Substitutions in a minibinder against universal stress protein UspA

The target was the universal stress protein UspA from a Clostridiales bacterium. Its site combined a helical face with neighboring strands and a loop, mixing hydrophobic and charged side chains.

Target sequence: MGKSHNVLICVTRQRSCERLIRVGYERSKLSGGKPYVIHVAPIGENFLGNPKEGEALDYLFDISKQVGAEMTVLRSDEVVEVLSSFSEKHGIGIMVLGEPPKSQHKSNIIERLKRKLKDVEFIVVPA

Starting 64-residue minibinder: MKEELRKILERKLSPEDRKFLETGLEIHKKHGVPPENFYYQLKTSYGKKLDEKTLEMIVEVYKE

All structures were computed models, and every binding outcome was predicted from them rather than measured. Each design was made from the parent sequence, meaning the best so far, and all substitutions were in the binder.

The first design combined p.Ile27Phe, p.His31Asn, p.Tyr40Phe and p.Gln41Trp. In binder helix 2, Ile27 and His31 had met the target helix around Asp58 and Phe61; in helix 3, Tyr40 had touched target Phe86 and Lys89, and Gln41 the target strand around Val73. Predicted binding was greatly reduced, and no reliable complex emerged to show which substitution was responsible.

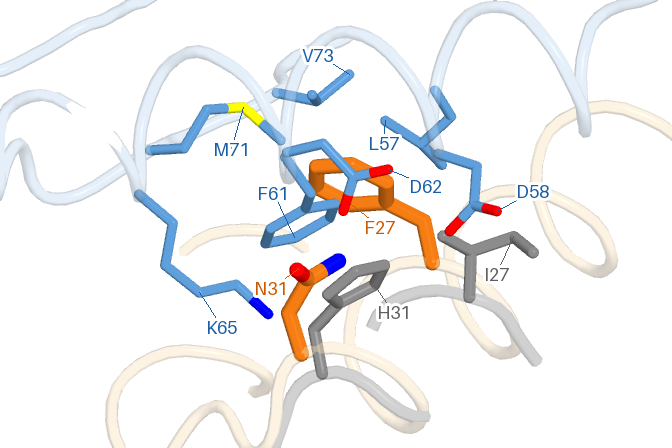
Substitutions p.Ile27Phe and p.His31Asn are overlaid on the parent pose near target Asp58, Phe61 and Lys65, with old side chains gray, new ones orange and target residues blue. Throughout, dashed lines are the polar contacts of just the one model drawn; some don't hold up in repeat predictions, and the text doesn't count them.

On its own, p.Gln41Glu replaced a glutamine that had rested against target Thr72 and Leu74 and hydrogen-bonded to the Val73 backbone. Predicted binding was improved, and the substitution was carried forward. Glutamate, similar in shape, kept these contacts and added packing against target Val73, suggesting a closer fit to the strand.

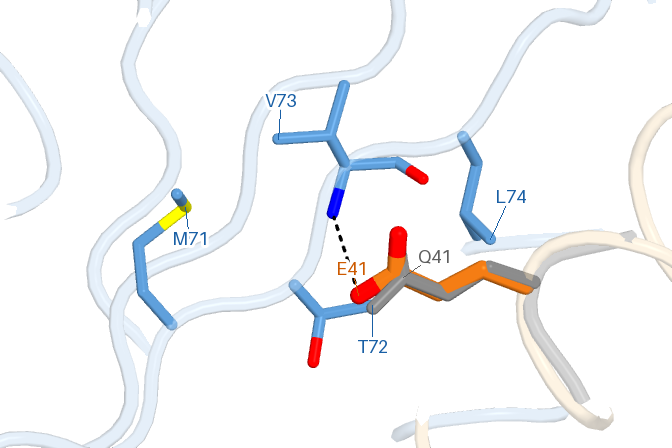
Substitution p.Gln41Glu is shown beside target Thr72, Val73 and Leu74.

Next, p.Ser45Phe changed a helix 3 serine that had touched target Arg75 and hydrogen-bonded to its backbone. Predicted affinity fell sharply. Phenylalanine contacted target Ile43 and Arg75 without that bond, while binder Asp17 lost its salt bridge to Arg75 and binder Phe20 left target Ala41 and Phe47. The bulky ring probably unsettled its neighbors.

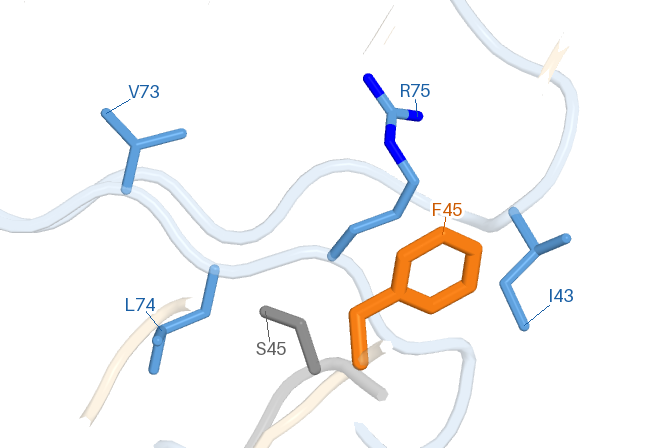
Substitution p.Ser45Phe is shown with target Ile43 and Arg75.

Another design carried p.Lys19Tyr, p.Thr23Asn, p.Asn37Tyr and p.Ser45Asp. Binder Lys19 had grazed target Glu53, Thr23 had leaned on it, Asn37 had brushed target Glu70, and Ser45 had bonded to target Arg75. The predicted effect was strongly negative. No dependable binding arrangement was found, leaving the cause open.

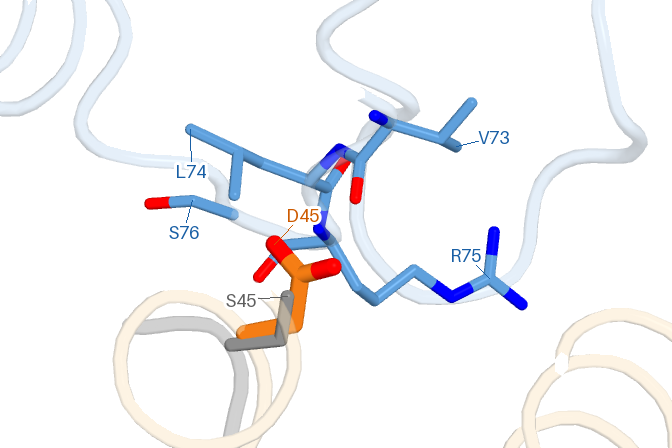
Substitution p.Ser45Asp is overlaid on the parent pose near target Leu74 and Arg75.

Substitutions p.Glu16Asp, p.Lys19Arg, p.Asn37Lys and p.Lys63Gln came together. The first three positions had only skimmed target Arg75, Glu53 and Glu70, respectively, and binder Lys63 had no lasting contact. Predicted affinity rose, and this became the parent sequence. Binder Arg19 formed a salt bridge with target Glu53. Binder Lys37 formed one with target Glu70 and hydrogen-bonded to Thr72 and the Met71 backbone. These long, positive side chains plausibly suited the acidic surface, outweighing the loss of binder Glu41's backbone bond and binder Thr44's contact with target Val82, although no substitution was tested alone.

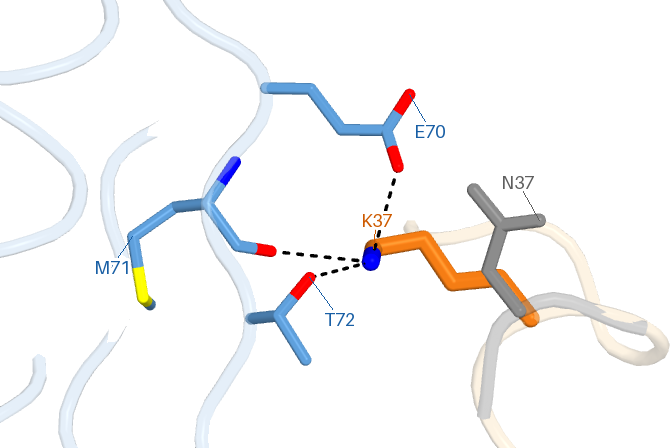
Substitution p.Asn37Lys is shown with target Glu70, Met71 and Thr72.

In helix 2, p.His28Phe replaced a histidine lying against target Phe61. It was computed to be highly unfavorable. Phenylalanine touched target Leu57, Phe61 and Val73, and binder Glu41 regained its backbone bond, so the contacts did not explain the result.

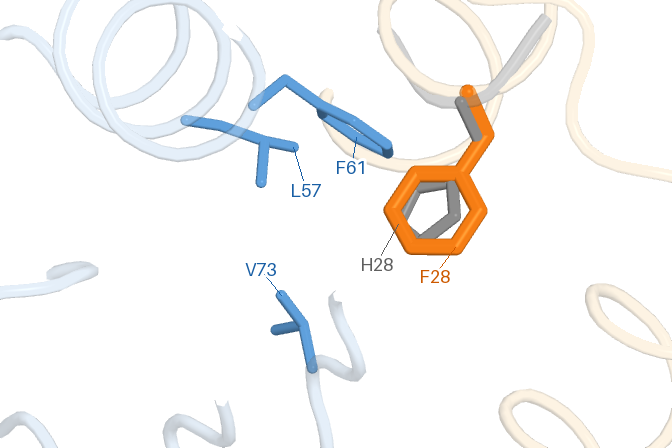
Substitution p.His28Phe is shown among target Leu57, Phe61 and Val73.

The next design joined p.Asp17Gly, p.Phe20Tyr, p.Ile27Leu and p.Tyr40Val. Binder Asp17 had paired with target Arg75, and Phe20 had nestled among target Ala41, Phe47, Val73 and Arg75. Binder Ile27 had covered target Gly54, Leu57, Asp58 and Phe61, while Tyr40 had met target Phe86 and Lys89. Predicted binding was reduced. The salt bridge vanished, Leu27 and Val40 touched less of the target, and Tyr20 hydrogen-bonded to the target Glu45 backbone. Its hydroxyl may have drawn the ring from its hydrophobic patch.

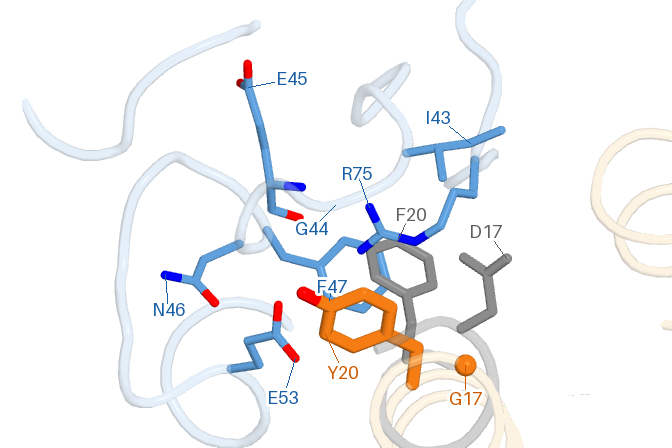
Substitutions p.Phe20Tyr and p.Asp17Gly are shown near target Glu45, Phe47 and Arg75.

With p.Phe20Met, p.Gly24Ala, p.Lys37Gln and p.Glu41Lys, the changes fell on that same phenylalanine, a glycine grazing target Phe47 and Leu57, and residues lining the target strand from Glu70 to Leu74. The set was predicted to impair binding. Binder Met20 lost target Ala41 and Val73, and neutral Gln37 lost the salt bridge and hydrogen bonds. A new bond from binder Lys41 to the target Met71 backbone apparently did not compensate.

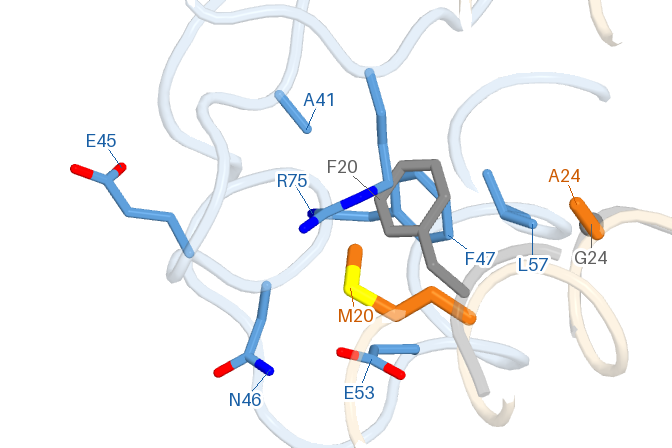
Substitutions p.Phe20Met and p.Gly24Ala are shown near target Phe47, Glu53 and Leu57.

Substitutions p.Phe20His, p.Lys37Tyr, p.Tyr40His and p.Glu41His altered partners of target Phe47, Glu70, Phe86 and Leu74, respectively. Predicted affinity fell steeply. Binder His20 hydrogen-bonded to target Glu53 and Arg75 but left the hydrophobic patch, positions 37 and 40 scarcely reached the target, and binder Asp17 lost its salt bridge. New polar bonds seemed a poor exchange for packing and charge pairing.

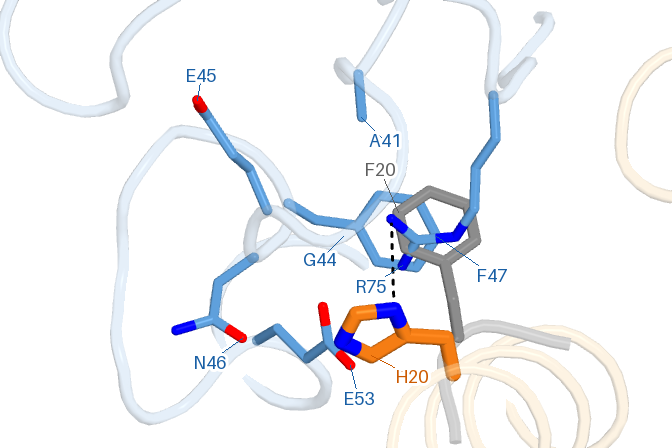
Substitution p.Phe20His is shown with target Gly44, Glu53 and Arg75.

At a helix 2 threonine touching target Phe47 and Glu53, p.Thr23Ile left predicted binding essentially unchanged, and the parent sequence stayed. Isoleucine kept the same partners, suggesting that the hydroxyl mattered little.

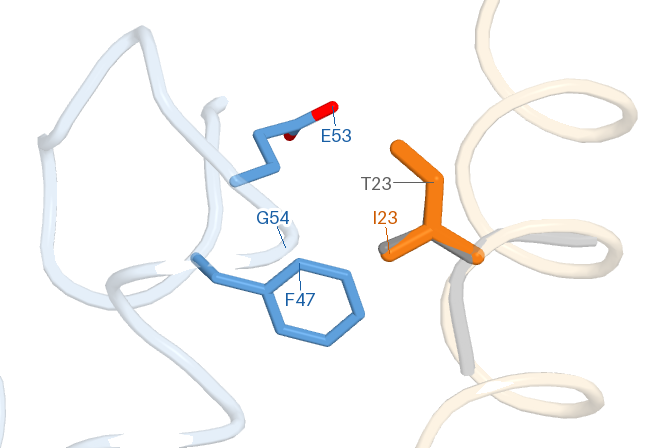
Substitution p.Thr23Ile is shown beside target Phe47 and Glu53.

Then p.Ile27Val, p.Lys37Met, p.Tyr40Met and p.Glu41Tyr changed residues that had contacted target Leu57, Glu70, Phe86 and Leu74, among others. The combination was computed to be very unfavorable, and the binder could not be placed reliably. Removing its Lys37 charge was one possible contributor.

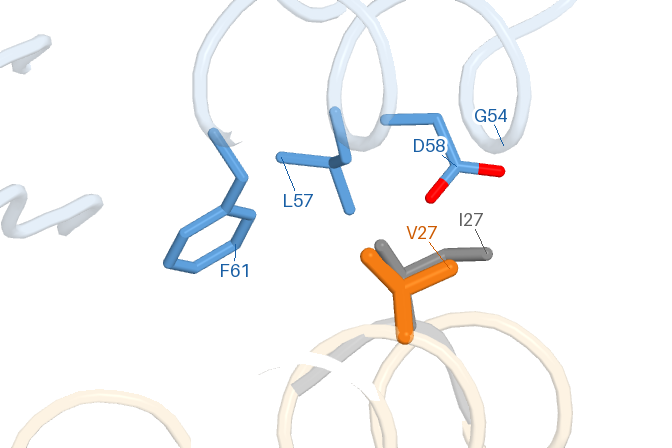
Substitution p.Ile27Val is shown with target Leu57, Asp58 and Phe61.

In helix 3, p.Lys49Glu reversed a charge with no persistent target partner. Predicted binding was about the same, and the substitution was not kept. Glutamate also stayed clear of the target, which probably explained the indifference.

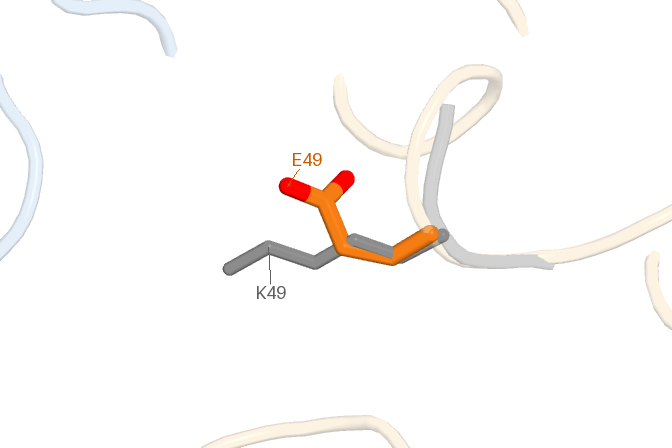
Substitution p.Lys49Glu is shown with no target residue nearby.

A further design combined p.Asp17Ser, p.Tyr40Phe, p.Glu41Trp and p.Ser45Pro. Binder Asp17 and Ser45 had held target Arg75, Tyr40 had met target Phe86 and Lys89, and Glu41 had lined the target strand. Predicted binding was severely reduced, with no trustworthy complex. Proline may have distorted helix 3, or tryptophan crowded the strand.

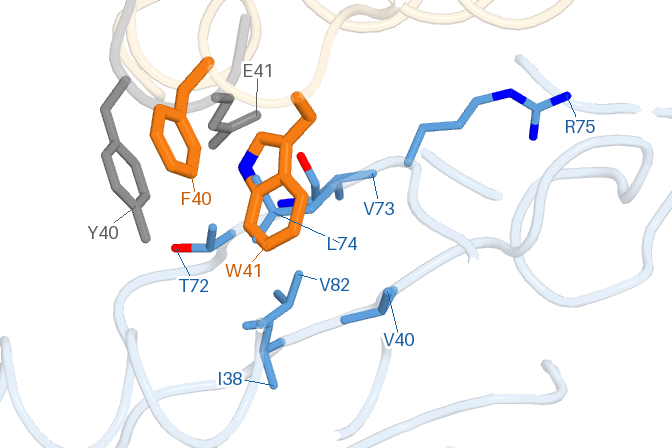
Substitutions p.Glu41Trp and p.Tyr40Phe are overlaid on the parent pose near target Thr72, Leu74 and Val82.

In helix 1, p.Arg11Glu replaced an arginine that had made no lasting target contact. The predicted effect was roughly neutral, so the parent sequence stood. Glutamate found no partner either, consistent with a position outside the interface.

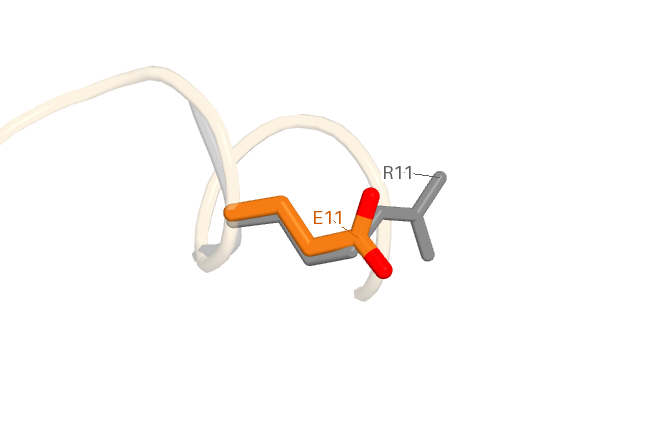
Substitution p.Arg11Glu is shown with no target residue in range.

Substitutions p.Arg19Tyr, p.Thr44Ile, p.Ser45Glu and p.Tyr46Gln replaced, in order, residues that had paired with target Glu53, rested on Leu74, bonded to Arg75 and brushed Arg75. They were predicted to impair binding greatly, and no clear placement emerged. Every design replacing binder Ser45 had fared badly, hinting that a small hydrogen-bonding residue suited that spot.

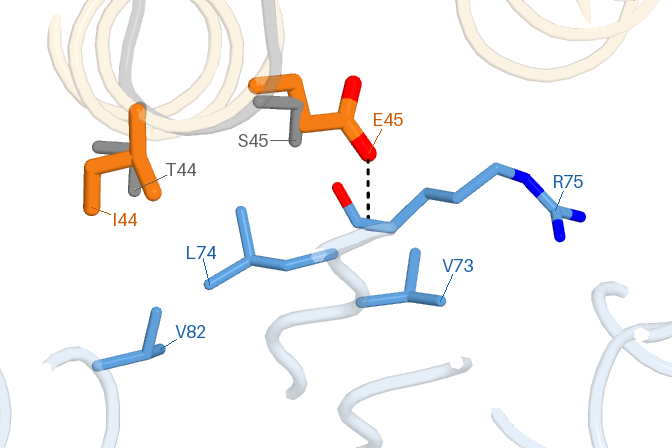
Substitutions p.Ser45Glu and p.Thr44Ile are shown near target Leu74, Arg75 and Val82.

With p.His31Glu, the binder exchanged a histidine that had hydrogen-bonded to target Asp58 and Lys65 and lain against Phe61 and Lys65. The predicted effect was strongly negative. The modeled placement was uncertain, but glutamate lacked the ring and might have been repelled by target Asp58 and Asp62.

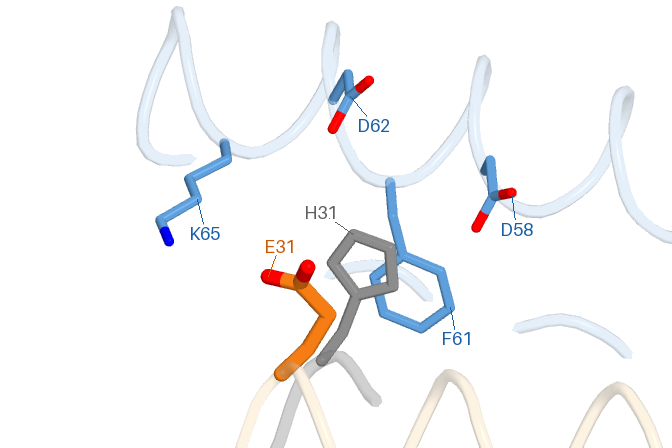
Substitution p.His31Glu is shown with target Asp58, Phe61, Asp62 and Lys65.

Tested alone, p.Ile27Val shortened a side chain spanning target Gly54, Leu57, Asp58 and Phe61. Predicted affinity hardly moved, and isoleucine was retained. Valine lost only target Gly54, so the earlier large loss involving this substitution probably depended on the accompanying changes.

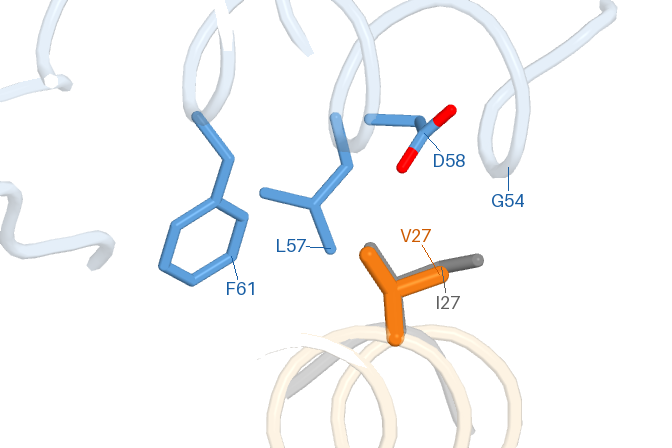
Substitution p.Ile27Val is shown beside target Gly54, Leu57, Asp58 and Phe61.

The best design carried p.Glu16Asp, p.Lys19Arg, p.Asn37Lys, p.Gln41Glu and p.Lys63Gln. Its predicted binding was greatly improved over the start, and its interface was modeled with confidence.

Final sequence: MKEELRKILERKLSPDDRRFLETGLEIHKKHGVPPEKFYYELKTSYGKKLDEKTLEMIVEVYQE

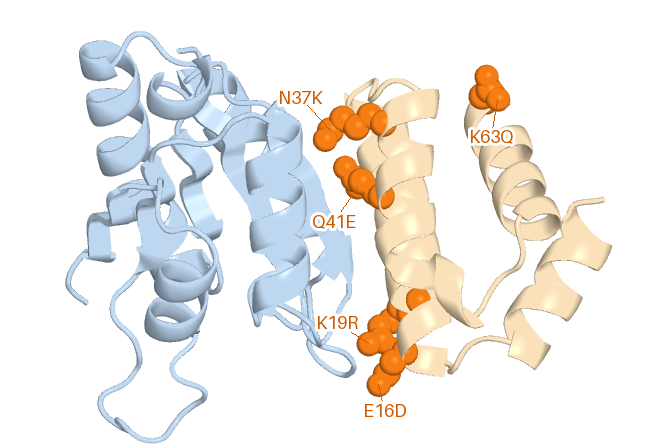
The final complex is shown with the target pale blue, the binder pale orange and side chains differing from the start as orange spheres.

Overall, the predictions favored hydrophobic packing bordered by complementary charges. On binder helix 2, this meant phenylalanine at 20 against target Phe47 and Val73, isoleucine or valine at 27, and histidines at 28 and 31 beside target Phe61. Binder Asp17, Arg19 and Lys30 paired with target Arg75, Glu53 and Asp58, respectively. On helix 3, the favored set was Lys37, Glu41 and Ser45 along the target strand, with Tyr40 against target Phe86. Support for binder positions 17, 19, 20, 37 and 40 came only from combined substitutions, and Lys30 was never varied. The predictions argued most directly against phenylalanine at 28 or 45 and glutamate at 31, and they also disfavored replacing several established contacts at once.